# A minibinder for a Giardia SGF29 protein, change by change

The target was an SGF29 C-terminal domain-containing protein from Giardia, possibly a single domain of it. The structures, and every verdict on whether binding rose, fell or held, came from computation rather than experiment.

Target sequence: MQKGQSVVAYVKVPYDDEMCWILANLIEVESTDGTCVVEDIVEEQPNMKRESYRVSSKHVVKFPQRGAEYKAGDRVLAVWYETNTQNWTSILYPATVLQAYPSTSIPSSVVVKLRYDGDPKISYINALWVIAAPEL

Starting design: RPPRLWEVTLTEEEQREVREMVNNGFRKIIKQIKKDNGDDDDDDDDIDSLKQFMQQLQHLYKKLLKQQ

This is the structural model for those sequences.
């Protein structure tokens, strides 16, 4: 991974008791101790600076993961679309793949049908916004 | 607290992939999904989810046009 890379990182954001996977930019790699510094892609509040986190490199994943092929049963993290605001979240949520649909042009998934944990409704999402669930 | 919203910004390669998805195979994929779910039975939830996805794609496509 290189400085400036888009990533998903496992962090504890301010005002939340639980760890979550966020979209971030990699701003520093410290190979001597296996840590990275990532910068959140959003501010928590308007006109506030974006938070930075020092995290283990094991908790940082390249995003998007191009050319991935998903199949039914795969455990993934995926970006959520919020209909009230017509925008996607910067937090990725755990889900199980139900089916994946390939491109006719390249051997990779293009659309993923999945169910988020705790959601009775199924969702379809752009495969570029899905990653395999990392092992913690 | 308010949702953490991502203002979607795509790299040139990501924009090309989204356009290719729309132009080269996405309509075929949507047709296949609809064909797979064409029976009346328990498809109502899937149809609603597919409609939401179509709205998401239209929104994304409009964002890509603004980035040109």
């Amino acid at each position: 991974m290189q400085k400036g890379q888009s990533v998903v990182a496992y962090v504890k954001v301010p005002y939340d008791d639980e760890m979550c996977w966020i979209l971030a930019n990699l701003i520093e790699v410290e190979s001597t101790d296996g840590t990275c510094v990532v910068e959140d892609i959003v501010e928590e509040q308007p006109n506030m600076k974006r938070e930075s986190y020092r995290v283990s490199s094991k908790h940082v994943v390249k995003f998007p993961q191009r050319g991935a092929e998903y199949k039914a049963g795969d455990r993934v993290l995926a970006v959520w679309y919020e209909t009230n605001t017509q925008n996607w979240t910067s937090i990725l949520y755990p889900a199980t793949v139900l089916q994946a649909y390939p491109s006719t042009s390249i051997p990779s998934s293009v659309v993923v049908k999945l169910r988020y944990d705790g959601d009775p409704k199924i969702s379809y999402i752009n495969a570029l916004w899905v990653i395999a669930a990392p092992e913690l | 607290r308010p949702p953490r919203l991502w203002e979607v910004t795509l790299t040139e390669e990501e924009q090309r992939e989204v356009r290719e998805m729309v132009n080269n195979g996405f309509r075929k994929i949507i047709k296949q999904i609809k064909k797979d779910n064409g029976d009346d039975d328990d498809d109502d939830d899937d149809i609603d989810s597919l409609k939401q996805f179509m709205q998401q794609l239209q929104h994304l496509y409009k964002k890509l046009l603004k980035q040109q």

The 68-residue binder met the target with an N-terminal loop and two helices. In the loop, Arg4 formed salt bridges with target Asp40 and Glu44, while Trp6 lay among target Leu23, Ile41, Val79, Trp88, Ser90 and Trp129. Helix 1 brought glutamates to target Arg66 and isoleucines to target Tyr101. Helix 2 ran past target Tyr124 toward Trp88 and Trp129.

Each variant was made from the running best, initially this design, and compared with it. Changes always refer to binder residues.

## 1. N24Y and L50V

With N24Y and L50V, computed binding stayed about level, and neither was kept. Asn24 in helix 1 had only grazed target Thr104 and Ser105, and tyrosine found no lasting partner. In helix 2, valine rested against target Tyr124 as Leu50 had, suggesting that a shorter side chain sufficed.

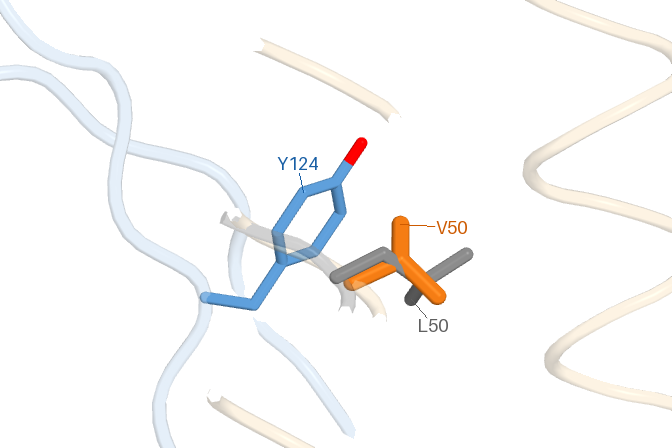
L50V beside target Tyr124, with the old side chain gray, the new one orange and target residues blue. The close-ups each come from a single predicted structure, whose polar contacts are dashed; the discussion ignores those that don't recur across predictions.

## 2. L5M and K63R

L5M and K63R were predicted to preserve binding, leaving the running best in place. Loop position 5 traded target Thr85 for Glu82 and Asn87, and Arg63 in helix 2 hydrogen-bonded to target Asn87, which lysine had only brushed. Binder Arg1 lost its salt bridge to target Glu44, so gains and losses may have cancelled.

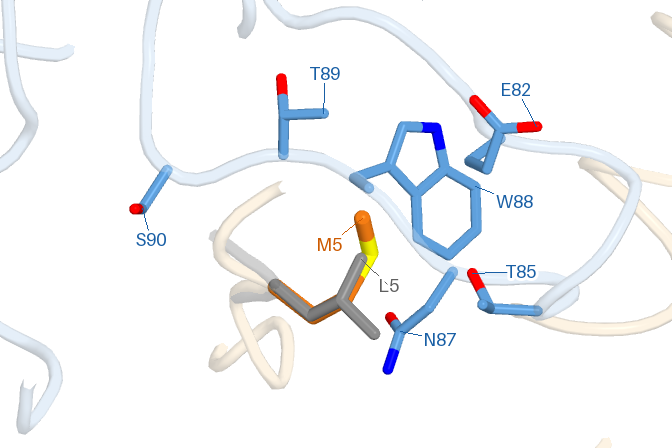
L5M near target Glu82, Thr85 and Asn87.

## 3. L5F, I29V, D46F and S49D

Together, L5F, I29V, D46F and S49D were predicted to impair binding and were dropped. The variant could not be placed reliably on the target. Phenylalanine could not have reproduced Asp46's salt bridge to target Lys113 or its hydrogen bond to Tyr124, and Asp49 put a charge where serine had met target Ile122. Either could have hurt, as could the bulkier residue 5 or shorter residue 29.

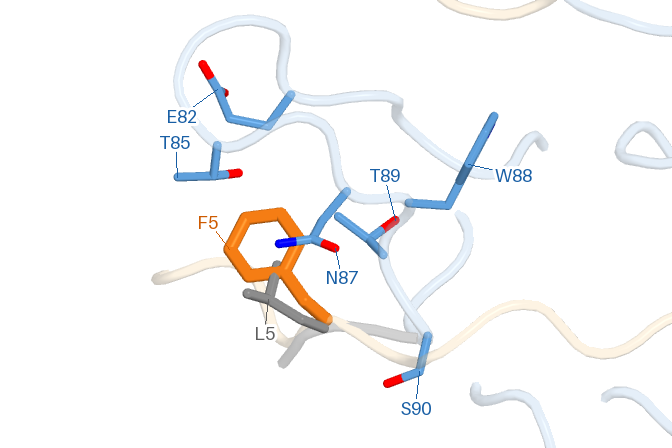
L5F near target Glu82, Thr85 and Asn87.

## 4. D36N and L60Y

Computed binding went down with D36N and L60Y, and both were discarded. Asp36 in helix 1 had hardly reached target Gln99, whereas Leu60 in helix 2 leaned on target Trp129. Crowding by the larger tyrosine seemed the likelier cause, though no trustworthy structure emerged to confirm it.

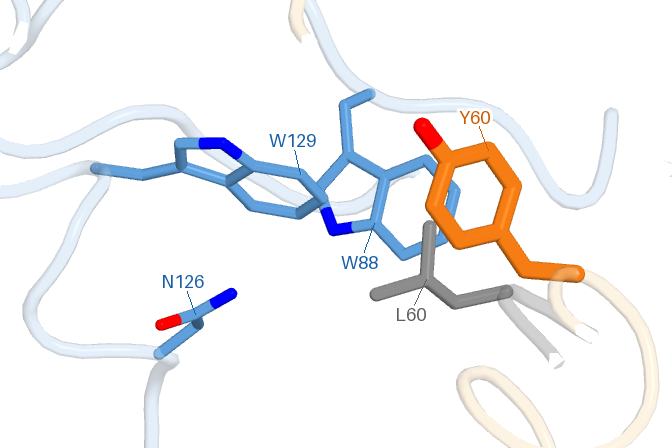
L60Y, overlaid on the earlier design's pose, with target Trp88, Asn126 and Trp129.

## 5. D45E

D45E left computed binding essentially unchanged and was not adopted. Asp45 in helix 2 had no consistent partner, and the longer glutamate hydrogen-bonded to the backbone of target Ile122. An added hydrogen bond can be worth little when it merely replaces one with water.

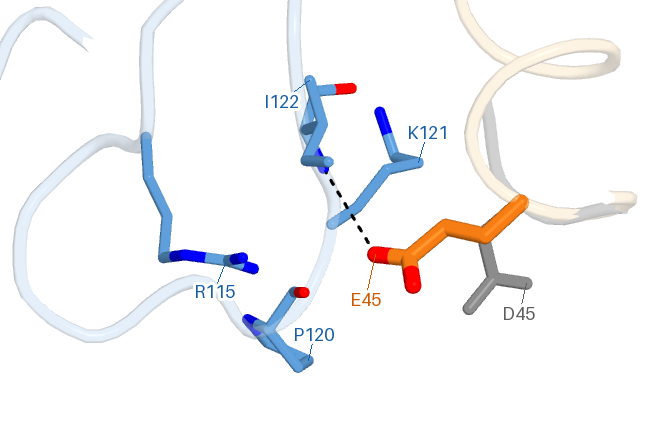
D45E near target Arg115, Lys121 and Ile122.

## 6. W6K, E14D, H59T and L60A

The variant carrying W6K, E14D, H59T and L60A was predicted to bind more weakly and was set aside. Its position on the target was uncertain. Lysine replaced Trp6's large ring with a charged chain in largely nonpolar surroundings, a plausible cause. However, the residues facing target Arg66, Gln86 and Trp129 had all shrunk too, so no single change could be blamed.

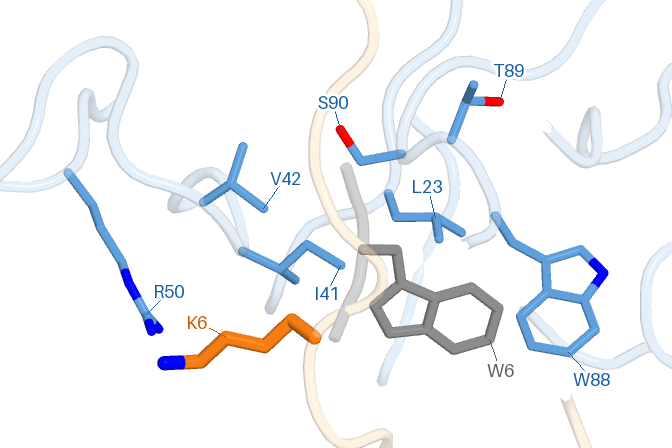
W6K, overlaid on the earlier design's pose, with target Leu23, Ile41, Trp88 and Ser90.

## 7. L5I and H59T

L5I with H59T was predicted to improve binding, and this variant became the running best. Loop position 5 shifted from target Thr85 to Asn87. In helix 2, His59 had hydrogen-bonded to the backbone of target Gln86; threonine instead bonded to Tyr81 and lay against Trp88.

Binder Gln52 also reached target Tyr81, and binder Gln56 gained hydrogen bonds to target Trp88 and the Tyr124 backbone, while binder Arg1 and Pro3 lost contacts. The smaller threonine may have let helix 2 settle closer, but the two changes shared the credit. H59T had also appeared in variant 6, a reminder that a group's outcome says little about each member.

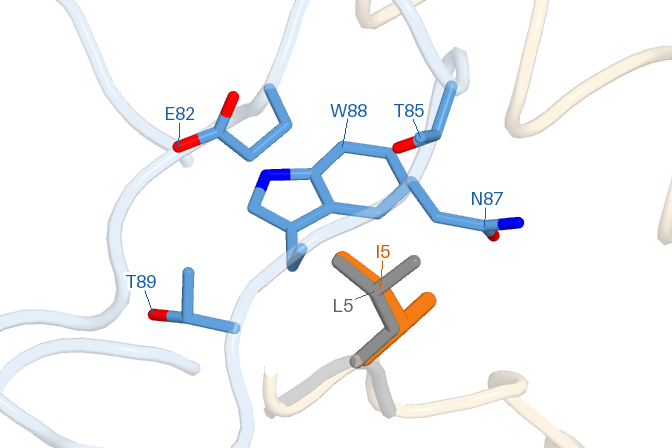
L5I near target Thr85, Asn87 and Trp88.

## 8. E14W and F53M

E14W and F53M were predicted to destabilize the complex severely, so neither was retained. No dependable binding arrangement was found. Glu14 in helix 1 had by then only skimmed target Pro64 and Arg66, while Phe53 in helix 2 sat against target Val111, Tyr124 and Ile125. Tryptophan may have been too bulky, or flexible methionine may have fitted that patch poorly.

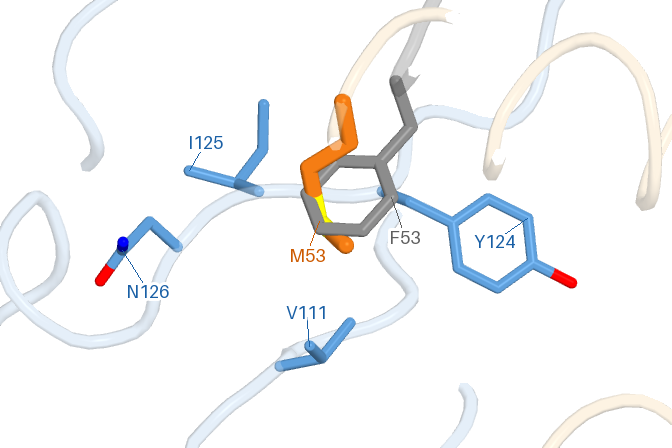
F53M with target Val111, Tyr124 and Ile125.

## 9. P2F

Computed binding held steady with P2F, and the running best stood. Pro2, near the loop's tip, had only fleeting contact with target Glu44, and phenylalanine engaged nothing consistently. A nonpolar ring offers little without a surface to cover.

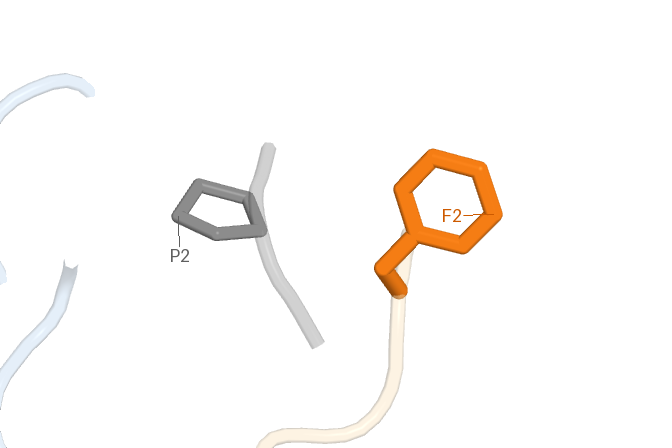
P2F, with the old binder overlaid on the new pose and no target residue near enough to draw.

## 10. W6E

W6E alone sent computed binding sharply down and was rejected. Tryptophan had nestled among target Leu23, Ile41, Phe63, Val79, Trp88, Ser90 and Trp129, with a backbone hydrogen bond to Trp88. With glutamate, the binder had no convincing placement. This isolated change suggested that Trp6 was an anchor, since a small charged group would neither fill that space nor tolerate burial.

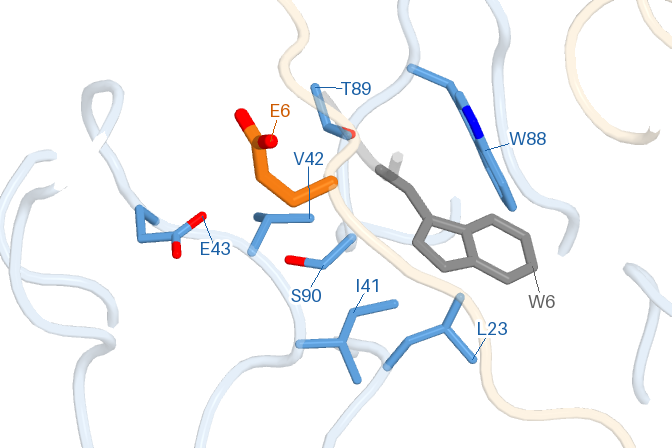
W6E with target Leu23, Ile41, Trp88 and Ser90.

## 11. E13L and E17D

E13L and E17D were predicted to make little difference to binding and were not carried forward. Both helix 1 glutamates had formed salt bridges with target Arg66. Leu13 only grazed that arginine, and Asp17 lightly touched target Leu128. The bridges apparently contributed little, as is common for ion pairs exposed to water.

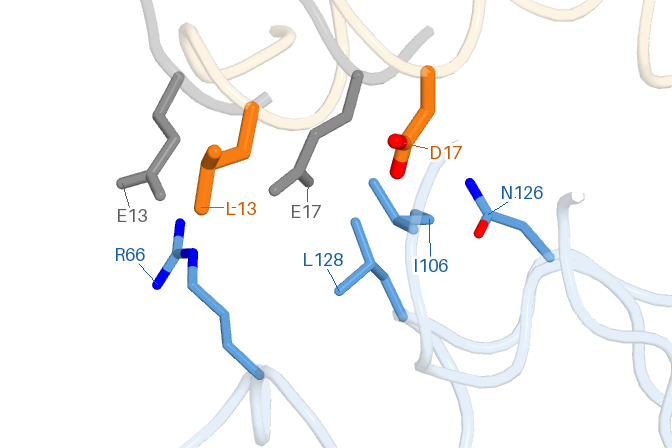
E13L and E17D near target Arg66, Asn126 and Leu128.

## 12. I33Y and F53G

The variant with I33Y and F53G was predicted to bind much more weakly and was abandoned. It yielded no reliable complex. Ile33 in helix 1 had touched target Tyr101 and Tyr124, where tyrosine might not fit. Glycine removed the side chain covering target Val111 and Ile125, and it also tends to loosen helices. Either change could have been responsible.

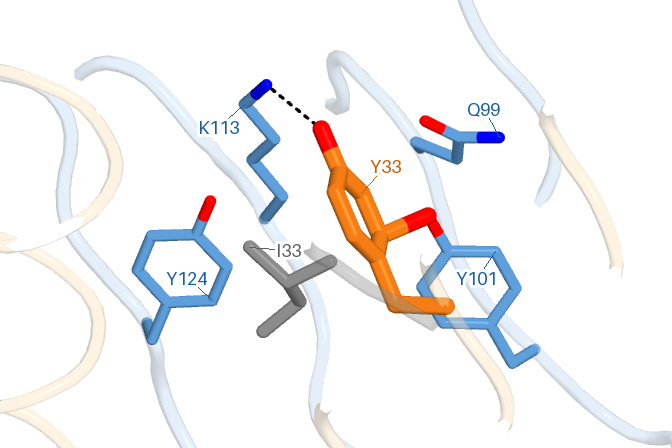
I33Y with target Tyr101, Lys113 and Tyr124.

## 13. E20D and L50R

E20D and L50R were predicted to leave binding much as it was, and neither was taken up. Position 20 in helix 1 lost a marginal contact with target Ser105. Arg50 still lay against target Tyr124, presumably through its nonpolar stem, echoing the tolerance seen with valine. Elsewhere, binder Asn37 gained a hydrogen bond to that tyrosine, and binder Met21 left target Val110.

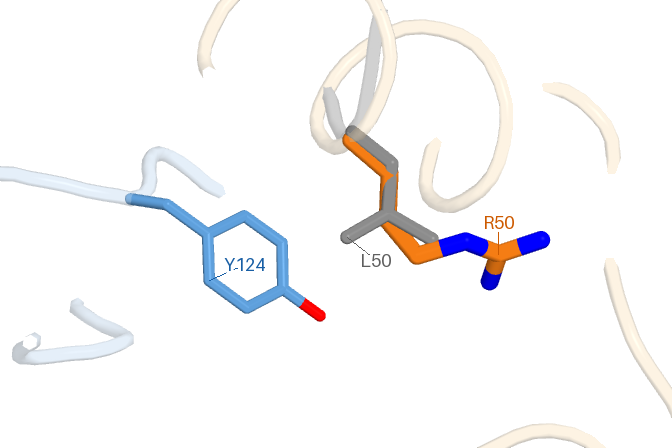
L50R beside target Tyr124.

## 14. W6L, Q32Y, I33Y and L50Y

Combining W6L, Q32Y, I33Y and L50Y was predicted to impair binding greatly, and the running best remained. The modelled placement was unreliable. Leucine was nonpolar but much smaller than Trp6, and the new tyrosines may have crowded target Tyr101 and Tyr124, which the original residues had touched. These effects could not be separated.

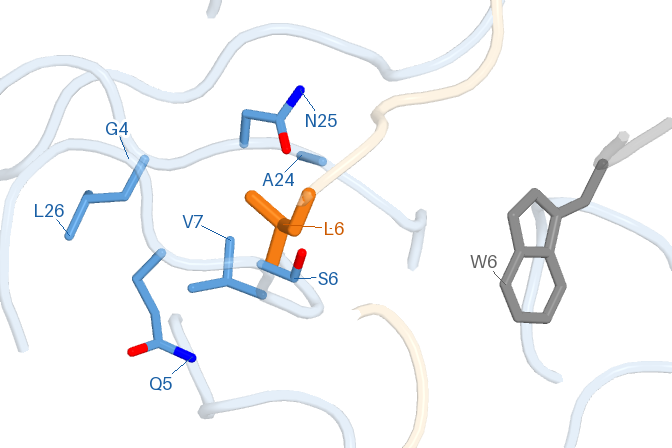
W6L, overlaid on the earlier design's pose, with target Gln5, Ser6, Val7, Ala24, Asn25 and Leu26.

## 15. S49A

S49A was predicted to stabilize the complex, making this the new running best. Ser49 in helix 2 had hydrogen-bonded to the backbone of target Ile122 and touched Tyr124. Alanine gave up the bond but fitted against both residues. A small, nonpolar, helix-favoring side chain seemed to suit this spot, consistent with the decline in variant 3, which included aspartate here.

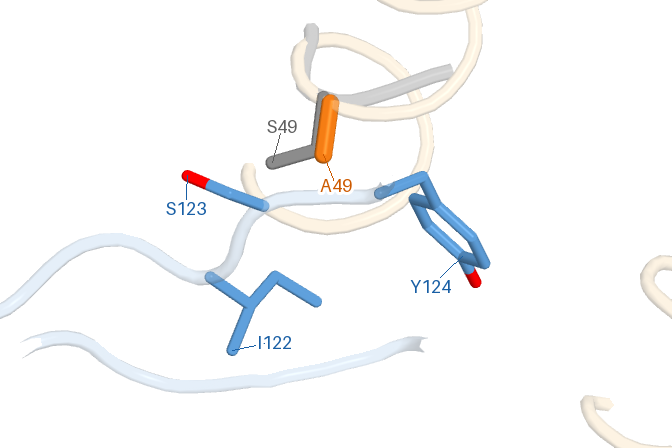
S49A with target Ile122, Ser123 and Tyr124.

## 16. P3F, V18I, D45E and F53L

Computed binding went up greatly with P3F, V18I, D45E and F53L, and all four entered the running best. Phe3, Ile18 and Glu45 made only glancing contacts, with target Glu82 and Tyr93, Asn126, and Ile122, respectively. Leu53 kept phenylalanine's partners, target Val111, Tyr124 and Ile125.

Further along helix 2, Leu57 now met target Trp88 and Trp129, and Lys63 hydrogen-bonded to the target Gln86 backbone, while binder Val8, Gln52 and Gln56 each gave up a contact. Compact, branched leucine may have reseated the helix in a way that methionine or glycine could not. F53L was never tested alone, however, and D45E's earlier neutral result came in a different background.

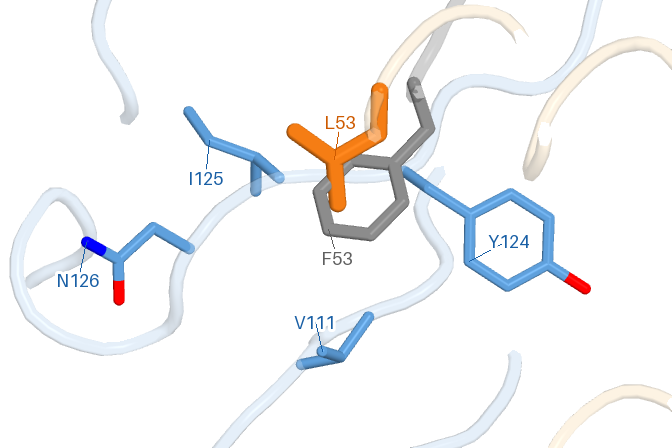
F53L with target Val111, Tyr124 and Ile125.

## 17. I29Q

I29Q was predicted to weaken binding drastically and was not kept. Ile29 in helix 1 had lain against target Tyr101 and Val111, and with glutamine no credible complex emerged. A polar amide was probably a poor substitute on this nonpolar patch.

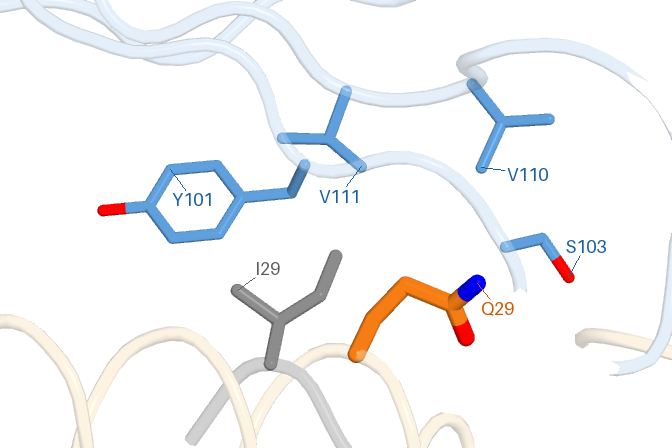
I29Q with target Tyr101, Val110 and Val111.

## What the target wants from a binder

Variant 16 was the best overall, combining P3F, L5I, V18I, D45E, S49A, F53L and H59T. It had a confidently modelled interface and was predicted to bind far more tightly than the starting design.

Final design: RPFRIWEVTLTEEEQREIREMVNNGFRKIIKQIKKDNGDDDDDDEDIDALKQLMQQLQTLYKKLLKQQ

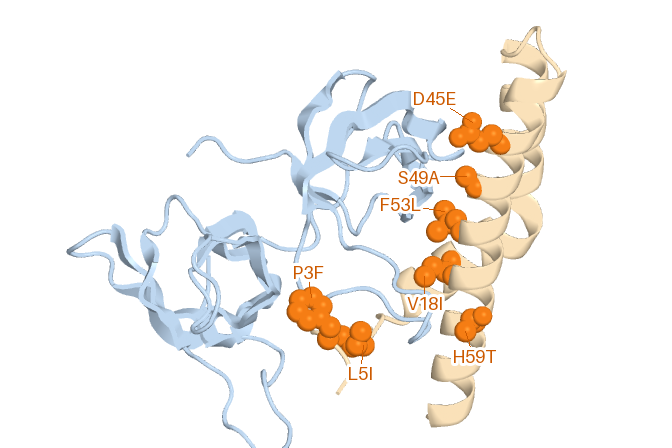
The final complex, with the target pale blue, the binder pale orange and side chains that differ from the start as orange spheres.

The predictions favored nonpolar side chains of the appropriate size. Single changes gave the clearest evidence: tryptophan at binder position 6 beside target Trp88 and Trp129, isoleucine at 29 against target Tyr101 and Val111, and alanine at 49 against target Ile122 and Tyr124. Ile5, Leu53 and Thr59 were favored only in combinations. Binder Leu57 and Leu60 completed the cover over the target's tryptophans.

Binder Arg4 kept its salt bridges to target Asp40 and Glu44, and binder Asp46 its bridge to target Lys113, though neither was tested alone. Binder positions 2, 13, 17, 20, 24, 45 and 50 tolerated at least some substitution, and extra peripheral hydrogen bonds brought little by themselves.

The predictions argued against a charge at binder position 6 or a polar group at 29. Less certainly, they disfavored shrinking Trp6, placing tyrosine at 33 or 60, or putting glycine or methionine at 53.